Client: The target is methylated-DNA--protein-cysteine methyltransferase from Bacillota: MQTTCHYQSPLGDILLVSDEQGVCGLWFEDGRYYADTVEDDAQAGTSPALDQARRWLDEYFAGQAPTWLPPLHVQGTPFQRQVWERLVTIPYGHLVTYGELAKRVAKLRHRTSMSAQAVGNAVGKNHLSLFIPCHRVIGAHGNLTGYGGGLERKIALLELEGHLASDFSWPS

The starting nanobody is: EVQLVESGGGLVQPGRSLTLSCAASGFTIDDYIMGWYRQAPGKQRELVAAIDDISSYIADSVKGRFTISRDNAKNSIYLQMNSLRPEDTALYYCAAAKQESPEDYWGQGTQVTVSS

In silico complex, binder last:
Amino acid sequence: MQTTCHYQSPLGDILLVSDEQGVCGLWFEDGRYYADTVEDDAQAGTSPALDQARRWLDEYFAGQAPTWLPPLHVQGTPFQRQVWERLVTIPYGHLVTYGELAKRVAKLRHRTSMSAQAVGNAVGKNHLSLFIPCHRVIGAHGNLTGYGGGLERKIALLELEGHLASDFSWPS
Amino acid sequence: EVQLVESGGGLVQPGRSLTLSCAASGFTIDDYIMGWYRQAPGKQRELVAAIDDISSYIADSVKGRFTISRDNAKNSIYLQMNSLRPEDTALYYCAAAKQESPEDYWGQGTQVTVSS
């Protein structure tokens, strides 16, 4: 049984979803793939996992780097979960290119290389924005790339984390 | 062959407007994040505006003065630059990036000079 609630962030409404195992969804309003894993029988309410998620968001949007996570129920293919595991290791205030992320995934899989395109596809399917920090991944040469919550939110999140908007045109 | 070709730059007086165009060939822009970057002499290249299928971004330094648009039928993006200031003087580049591809594309740039 999924339980849902809304969190009013400085960047707009966030839909949070939990199940018996933990938080399984976080989406900004009007975003790509919004609520795509929410089940028809989901019920609005509260849960211990959602309460923790809300406390985490309070810390994050106050400009603090939370050192903990609410319980998460990460759902995806084995490959997707490996990519998302590497995403979680990107520290607050840091950026990684898709190429570097692909190297980290290849190392985890004991391979010499991994397709950046395949890694990018998995990054785009992230259902747990912020907790799994896909906004910290950028293109080669510092290009701003897509984000499920929208380009303005991606920039705002990175600015919150201490980056300048002008920093996204890094020379290659 | 993939190309991004910028046009519409030039010398203009402060307070005037320009429209920059970027025409893509060799790929369709539909699935790309398209953007305008600029580089002033002695400065690093910076993002000015970006647009994808669901959203757009305008840098704070130009918000309210610049707008970005795309026309998929013409395979082009545009930067409308109003109320130009001397600090907008730069070489303006069009760029394309796609999350699923390791490649990004850049144009050669078009010069915008804002001077009395």
């Amino acid at each position: 049984m999924q339980t849902t609630c809304h969190y009013q962030s400085p960047l707009g409404d966030i839909l949070l979803v939990s199940d018996e195992q933990g938080v399984c969804g976080l989406w900004f309003e009007d975003g790509r793939y919004y609520a795509d894993t929410v089940e028809d029988d989901a019920q609005a309410g509260t849960s211990p996992a959602l309460d923790q998620a809300r406390r985490w968001l309070d810390e994050y949007f106050a400009g603090q780097a939370p050192t903990w996570l609410p319980p998460l129920h990460v759902q995806g293919t084995p490959f997707q979960r490996q990519v998302w595991e590497r995403l979680v290791t990107i520290p607050y205030g840091h950026l990684v290119t898709y190429g570097e992320l692909a190297k980290r995934v290849a190392k985890l899989r004991h391979r010499t290389s991994m397709s950046a395109q395949a890694v990018g596809n998995a990054v785009g399917k992230n259902h747990l924005s912020l907790f799994i920090p896909c906004h910290r991944v950028i293109g080669a040469h510092g290009n701003l790339t897509g984000y499920g919550g929208g380009l303005e939110r991606k920039i705002a999140l990175l600015e919150l984390e201490g980056h300048l908007a002008s920093d996204f045109s890094w020379p290659s | 062959e993939v190309q991004l070709v910028e046009s519409g730059g030039g010398l203009v007086q402060p307070g005037r407007s320009l429209t920059l165009s970027c025409a893509a060939s060799g790929f369709t822009i539909d699935d790309y994040i398209m953007g305008w970057y600029r580089q002033a002499p002695g400065k690093q290249r910076e993002l000015v505006a970006a647009i994808d299928d669901i959203s757009s971004y305008i840098a704070d330094s130009v918000k309210g003065r610049f707008t970005i648009s795309r026309d998929n039928a013409k395979n082009s993006i545009y930067l409308q630059m109003n109320s130009l200031r001397p600090e907008d003087t730069a070489l303006y580049y069009c760029a394309a990036a796609k999350q699923e591809s390791p490649e990004d594309y850049w144009g050669q740039g078009t010069q915008v000079t804002v001077s009395s």

Consultant: Every verdict on binding here, like every structure, comes from computation rather than measurement.

Client: In the first trial, is predicted binding lost with E100F, numbering sequentially along each chain?

Consultant: No, it's gained. In the binder's CDR3, Glu100 rests only against target Asn121, whereas Phe100 reaches target Arg32, Gly120, Gly124, Gly146 and Tyr147. Glycines leave backbone exposed, which probably suits a flat ring better than a charged group. This variant becomes the incumbent.

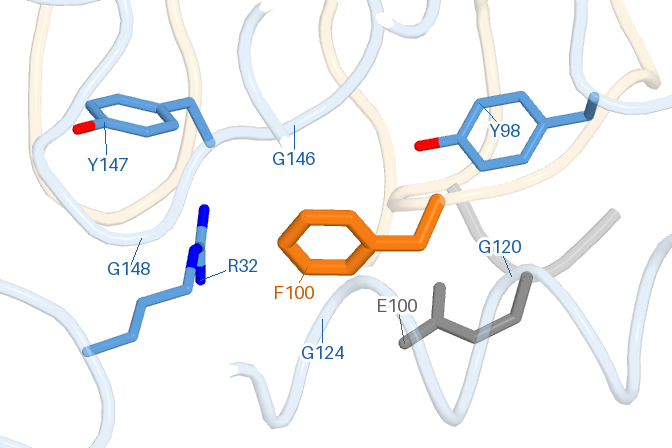
E100F, with the old side chain gray, the new one orange, and target residues including Arg32, Gly120 and Tyr147 blue. Only one of the repeated predictions is pictured each time, with dashes for its possible hydrogen bonds; the text follows the consensus of the predictions, so the two can differ.

Client: How does Q99Y affect the computed favourability of binding?

Consultant: It goes down sharply, so the incumbent stays. Binder Gln99 only grazes target Arg32, Gln117, Thr145 and Gly146. With tyrosine, no reliable binding arrangement emerges. The ring may be too bulky here, though no contacts confirm that.

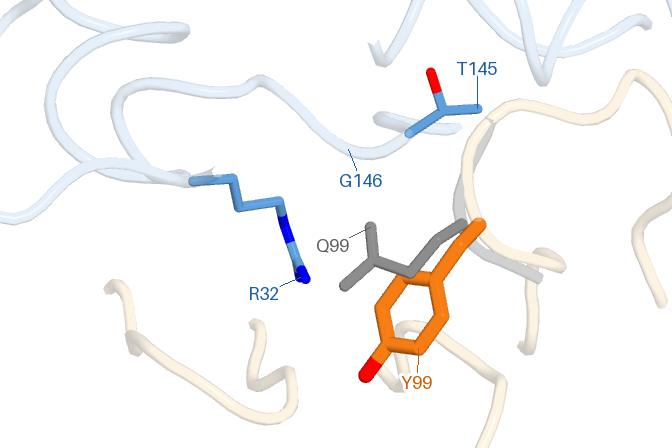
Q99Y beside target Arg32, Thr145 and Gly146.

Client: How does F100V fare against the target compared with the incumbent?

Consultant: It's predicted to fare worse. Of the ring's target partners, valine keeps only Gly120, apparently being too short to span the patch. Binder Gln99 gains contact with target Gly146, but binder Ser101 loses its hydrogen bond to target Gln117, and binder Pro102 leaves target Tyr98. Phe100 stays.

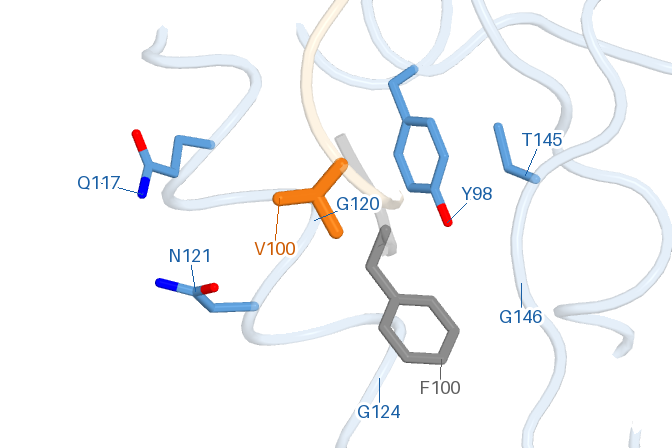
F100V with target Gly120, Gly124 and Gly146.

Client: Is binding lost with D104E?

Consultant: No, it's predicted to be preserved. Either acid at this CDR3 position hydrogen-bonds to target His141 and Asn143. The longer glutamate also lies against both, and binder Tyr37 gains a bond to the backbone of target Leu144, without evident benefit. The incumbent keeps Asp104.

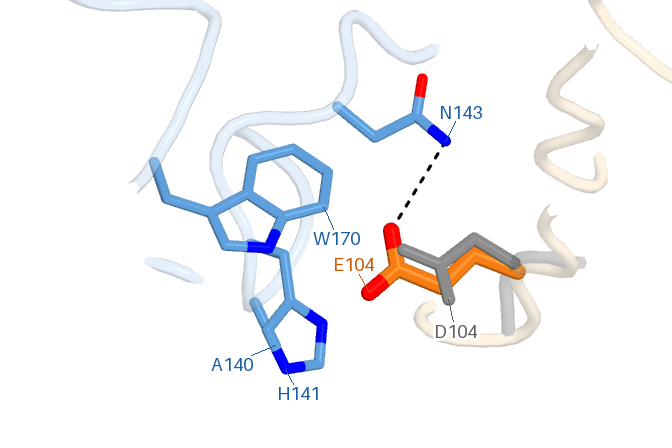
D104E near target His141 and Asn143.

Client: What does P102D do to the thermodynamic favourability of binding?

Consultant: It goes up in the predictions. Pro102, in CDR3, touches target Tyr98 and Ala116. Asp102 sits against target Tyr98 and Ala140 and hydrogen-bonds to their backbone and that of Gly99. A carboxylate can accept bonds from backbone amides, as proline's ring cannot, which plausibly explains the gain. Binder Ser101 loses its bond to target Gln117, while the backbone of binder Phe100 gains one to target Thr145. The mutation is carried forward.

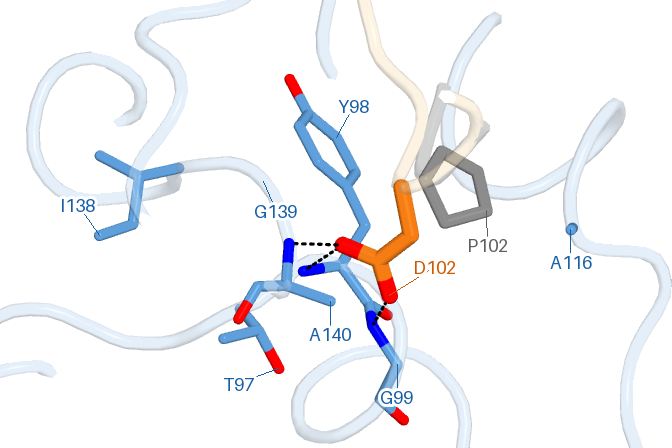
P102D with target Tyr98, Gly99 and Ala140.

Client: Briefly, how does D52I compare with the incumbent?

Consultant: It's predicted to fare far worse. Asp52, in CDR2, forms a salt bridge with target Arg32 and hydrogen-bonds to the backbone of target Leu151. Isoleucine's side chain can do neither, which may be why this variant cannot be placed with confidence. Asp52 remains.

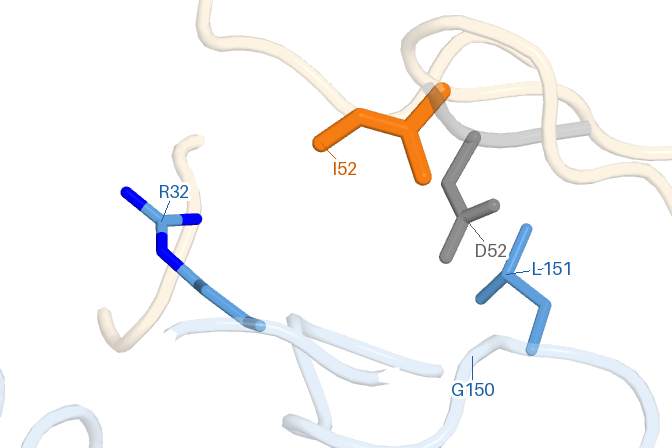
D52I beside target Arg32, Gly150 and Leu151.

Client: Does I33V cost any binding?

Consultant: No, predicted binding improves. This CDR1 residue lies against target Thr145 and Leu151 both before and after, so the contacts don't explain the gain. Perhaps valine, one carbon smaller, fits the same spot more easily. Val33 joins the incumbent.

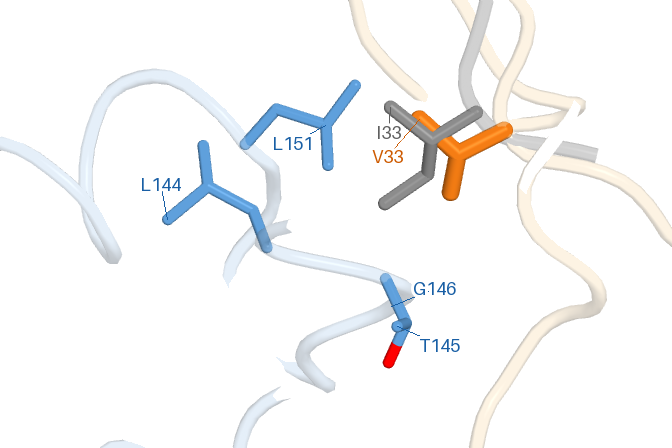
I33V near target Thr145 and Leu151.

Client: How is the favourability of binding affected by Q99D?

Consultant: It's predicted to fall steeply. In the incumbent, Gln99 hydrogen-bonds to target Arg32 and touches Gly146. The shorter aspartate bonds to that glycine's backbone instead, forming no salt bridge with the arginine. Binder Phe100 also loses its contacts with target Arg32, Thr145 and Tyr147, suggesting that glutamine helps position its neighbour. Gln99 is retained.

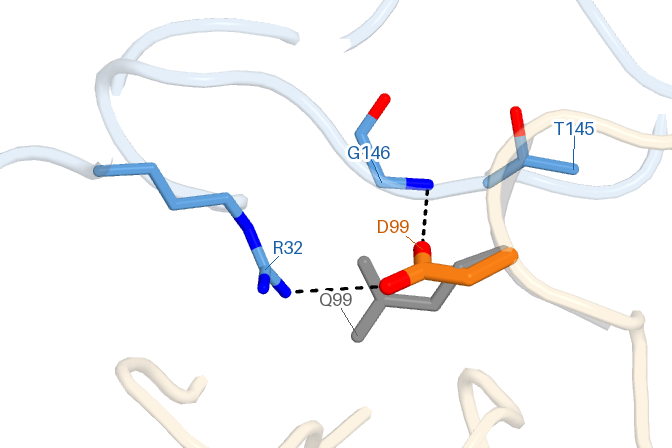
Q99D with target Arg32, Thr145 and Gly146.

Client: How does the D53A variant fare?

Consultant: Worse than the incumbent, by prediction. Asp53 gives CDR2 another salt bridge to target Arg32, while alanine makes no lasting contact. Binder Gln99 loses its bond to that arginine too, so these polar interactions may support one another. Asp53 stays.

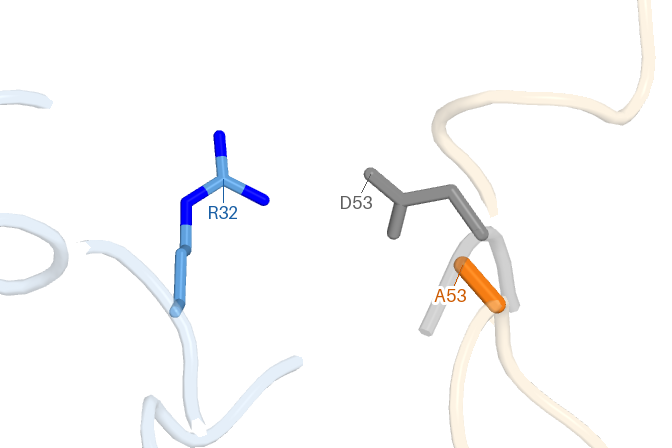
D53A beside target Arg32.

Client: Is binding lost with F100W?

Consultant: No, modelled binding is preserved. Like phenylalanine, tryptophan covers target Arg32, Tyr98, Gly120, Gly124, Gly146 and Tyr147, although the backbone bond to target Thr145 disappears. The patch seems to accept either aromatic, with no advantage for the larger. The incumbent keeps Phe100.

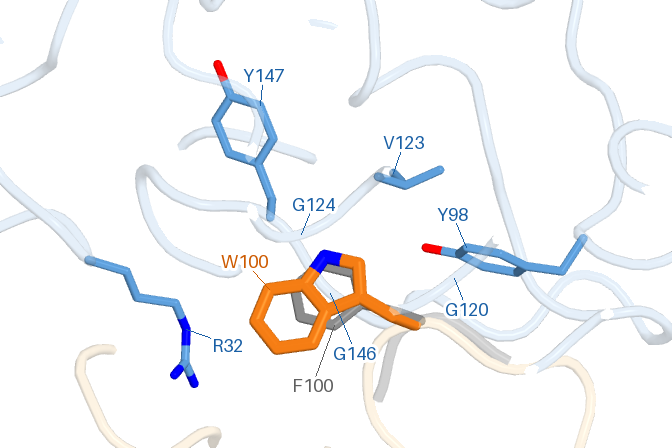
F100W among target Arg32, Tyr98, Gly124 and Tyr147.

Client: What happens to the computed favourability of binding with D53W?

Consultant: It drops greatly. Trp53 trades the salt bridge for packing against target Gly31 and Arg32, and the binder shifts. Binder Asp31 now pairs with that arginine, and binder Val33 leaves target Thr145 for Trp170 and Pro171. Binder Asp52 loses its salt bridge, and binder Tyr37 its bond to target Asn143. The new contacts apparently cannot replace the old network, and the mutation is dropped.

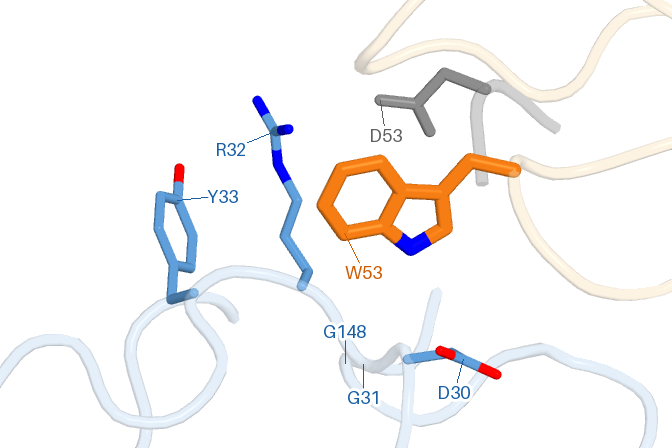
D53W near target Gly31 and Arg32.

Client: Could you describe how F100L fares against the incumbent?

Consultant: It's predicted to fare far worse. Phe100's broad contact, including target Tyr98 and Tyr147, gives way to a complex too uncertain to interpret. Leucine is hydrophobic but not flat, so greasiness alone seems insufficient. The incumbent stands.

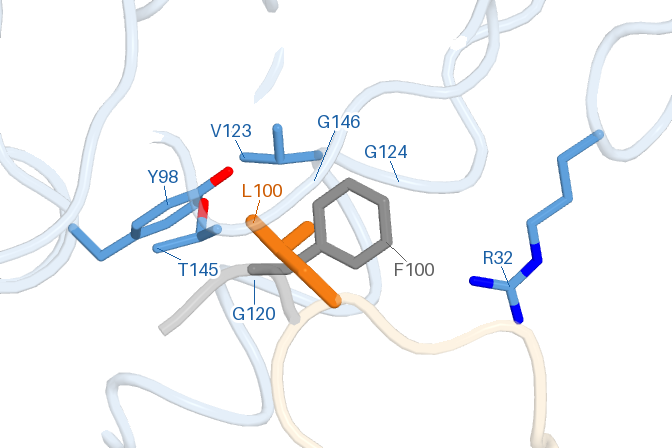
F100L with target Arg32, Tyr98 and Gly120.

Client: Does binding decline with I54L?

Consultant: No, it's expected to hold. Both isomers at this CDR2 position lean on target Gly31 and Arg32, and leucine also reaches Gly150. The exact branching seems unimportant here, and Ile54 stays.

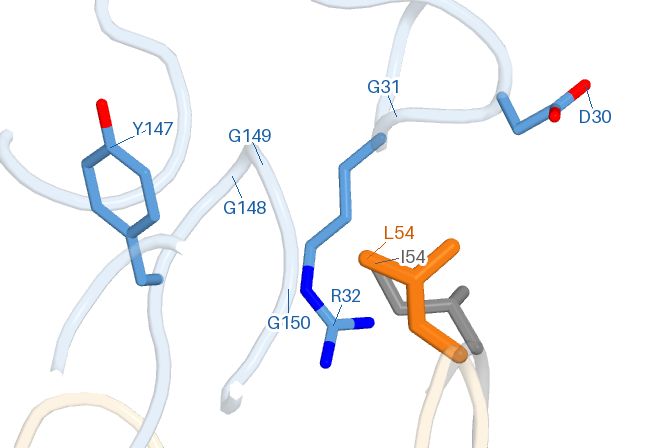
I54L beside target Gly31, Arg32 and Gly150.

Client: How does F100G affect the favourability of binding?

Consultant: It goes down in the predictions, so Phe100 remains. Without the ring, the residue merely brushes target Tyr98, Ala116, Gln117 and Gly120, and binder Gln99 loses its bond to target Arg32. Lost packing is the likely cause, though the contacts don't explain why glycine costs less than leucine.

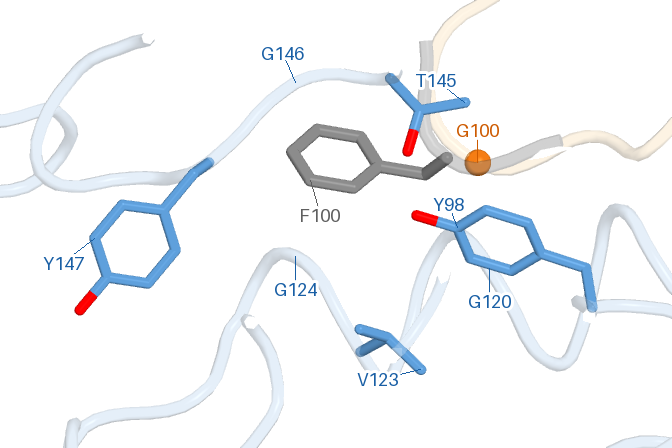
F100G near target Tyr98, Gly120 and Tyr147.

Client: How does D104E fare now that the incumbent carries Asp102 and Val33?

Consultant: About equally again, as predicted. Both acids hydrogen-bond to target His141 and Asn143 and rest against the histidine. The shared carboxylate probably matters more than side-chain length. Asp104 is kept.

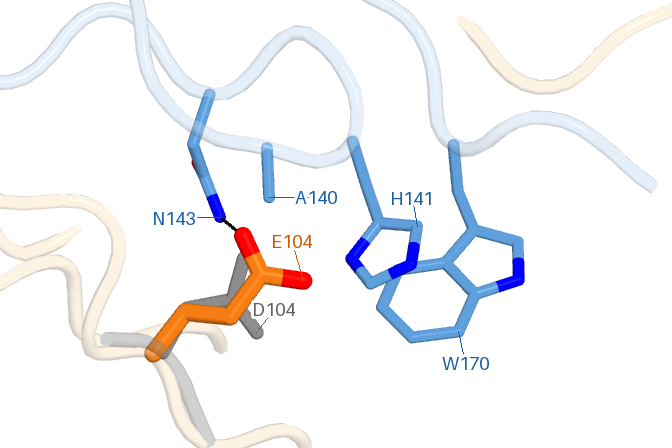
D104E with target Ala140, His141 and Asn143.

Client: Is binding lost with Y57I?

Consultant: No, computed binding is about the same. Tyr57, in CDR2, lies against Glu152 and Ile155 on a target helix. Isoleucine keeps both and adds target Leu151, so nonpolar packing seems sufficient without a ring. Elsewhere, binder Ile54 picks up target Gly149, while binder Asp104 loses its packing against target His141. The incumbent retains Tyr57.

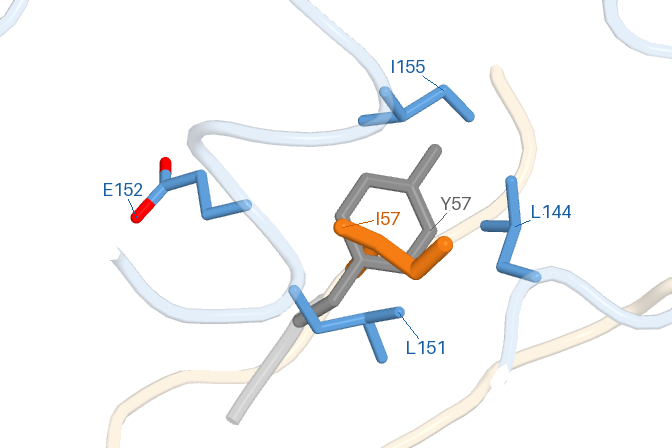
Y57I beside target Leu151, Glu152 and Ile155.

Client: How is the thermodynamic favourability of binding affected by S55I?

Consultant: It's predicted to go far down. Ser55, in CDR2, nestles against target Gly150 and hydrogen-bonds to the backbone of Leu151. Isoleucine only skims target Leu151 and Glu152. A small hydroxyl probably suits this helix beginning, where a branched hydrocarbon adds bulk and cannot bond. Ser55 stays.

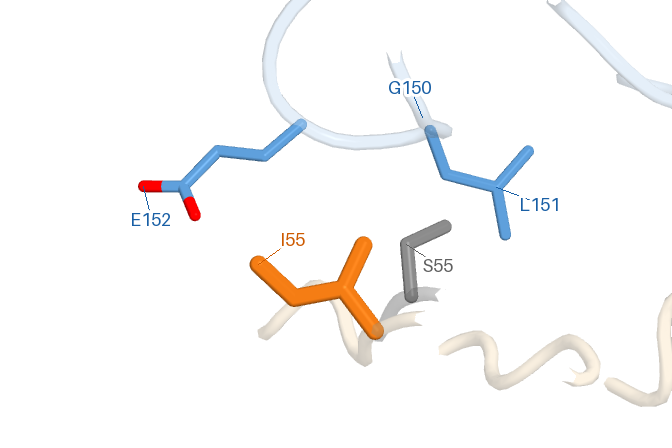
S55I with target Gly150, Leu151 and Glu152.

Client: Which design ranks best overall?

Consultant: The one combining E100F, P102D and I33V. Its predicted binding is far better than the start's, with moderate confidence in the modelled interface.

Its sequence is: EVQLVESGGGLVQPGRSLTLSCAASGFTIDDYVMGWYRQAPGKQRELVAAIDDISSYIADSVKGRFTISRDNAKNSIYLQMNSLRPEDTALYYCAAAKQFSDEDYWGQGTQVTVSS

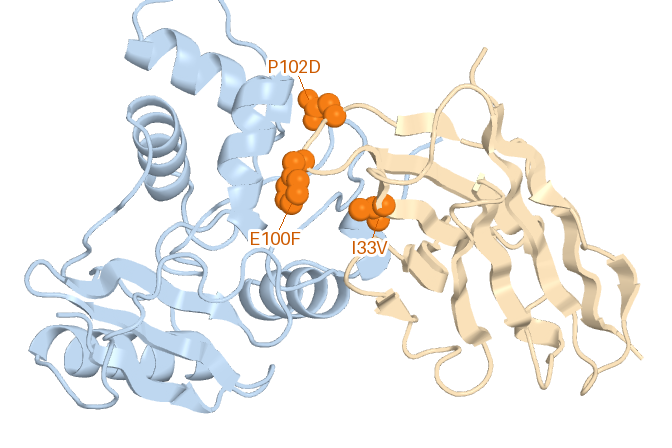
The final complex, with the target pale blue, the binder pale orange, and the side chains from I33V, E100F and P102D as orange spheres.

Client: What does this target want from a binder?

Consultant: In CDR3, the predictions favour an aromatic at 100, phenylalanine or tryptophan, over the target's glycine-rich patch, and aspartate at 102 to bond with the backbone of target Tyr98, Gly99 and Ala140. Around target Arg32, they favour a polar network of binder Asp52, Asp53 and Gln99. Beside target Leu151, they prefer the binder's smaller Ser55 and Val33 to isoleucine.

There is latitude elsewhere in the binder: isoleucine or leucine at 54, tyrosine or isoleucine at 57, and either acid at 104. The predictions argue against hydrophobic replacements at 52, 53 and 55, tyrosine or aspartate at 99, and giving up the ring at 100.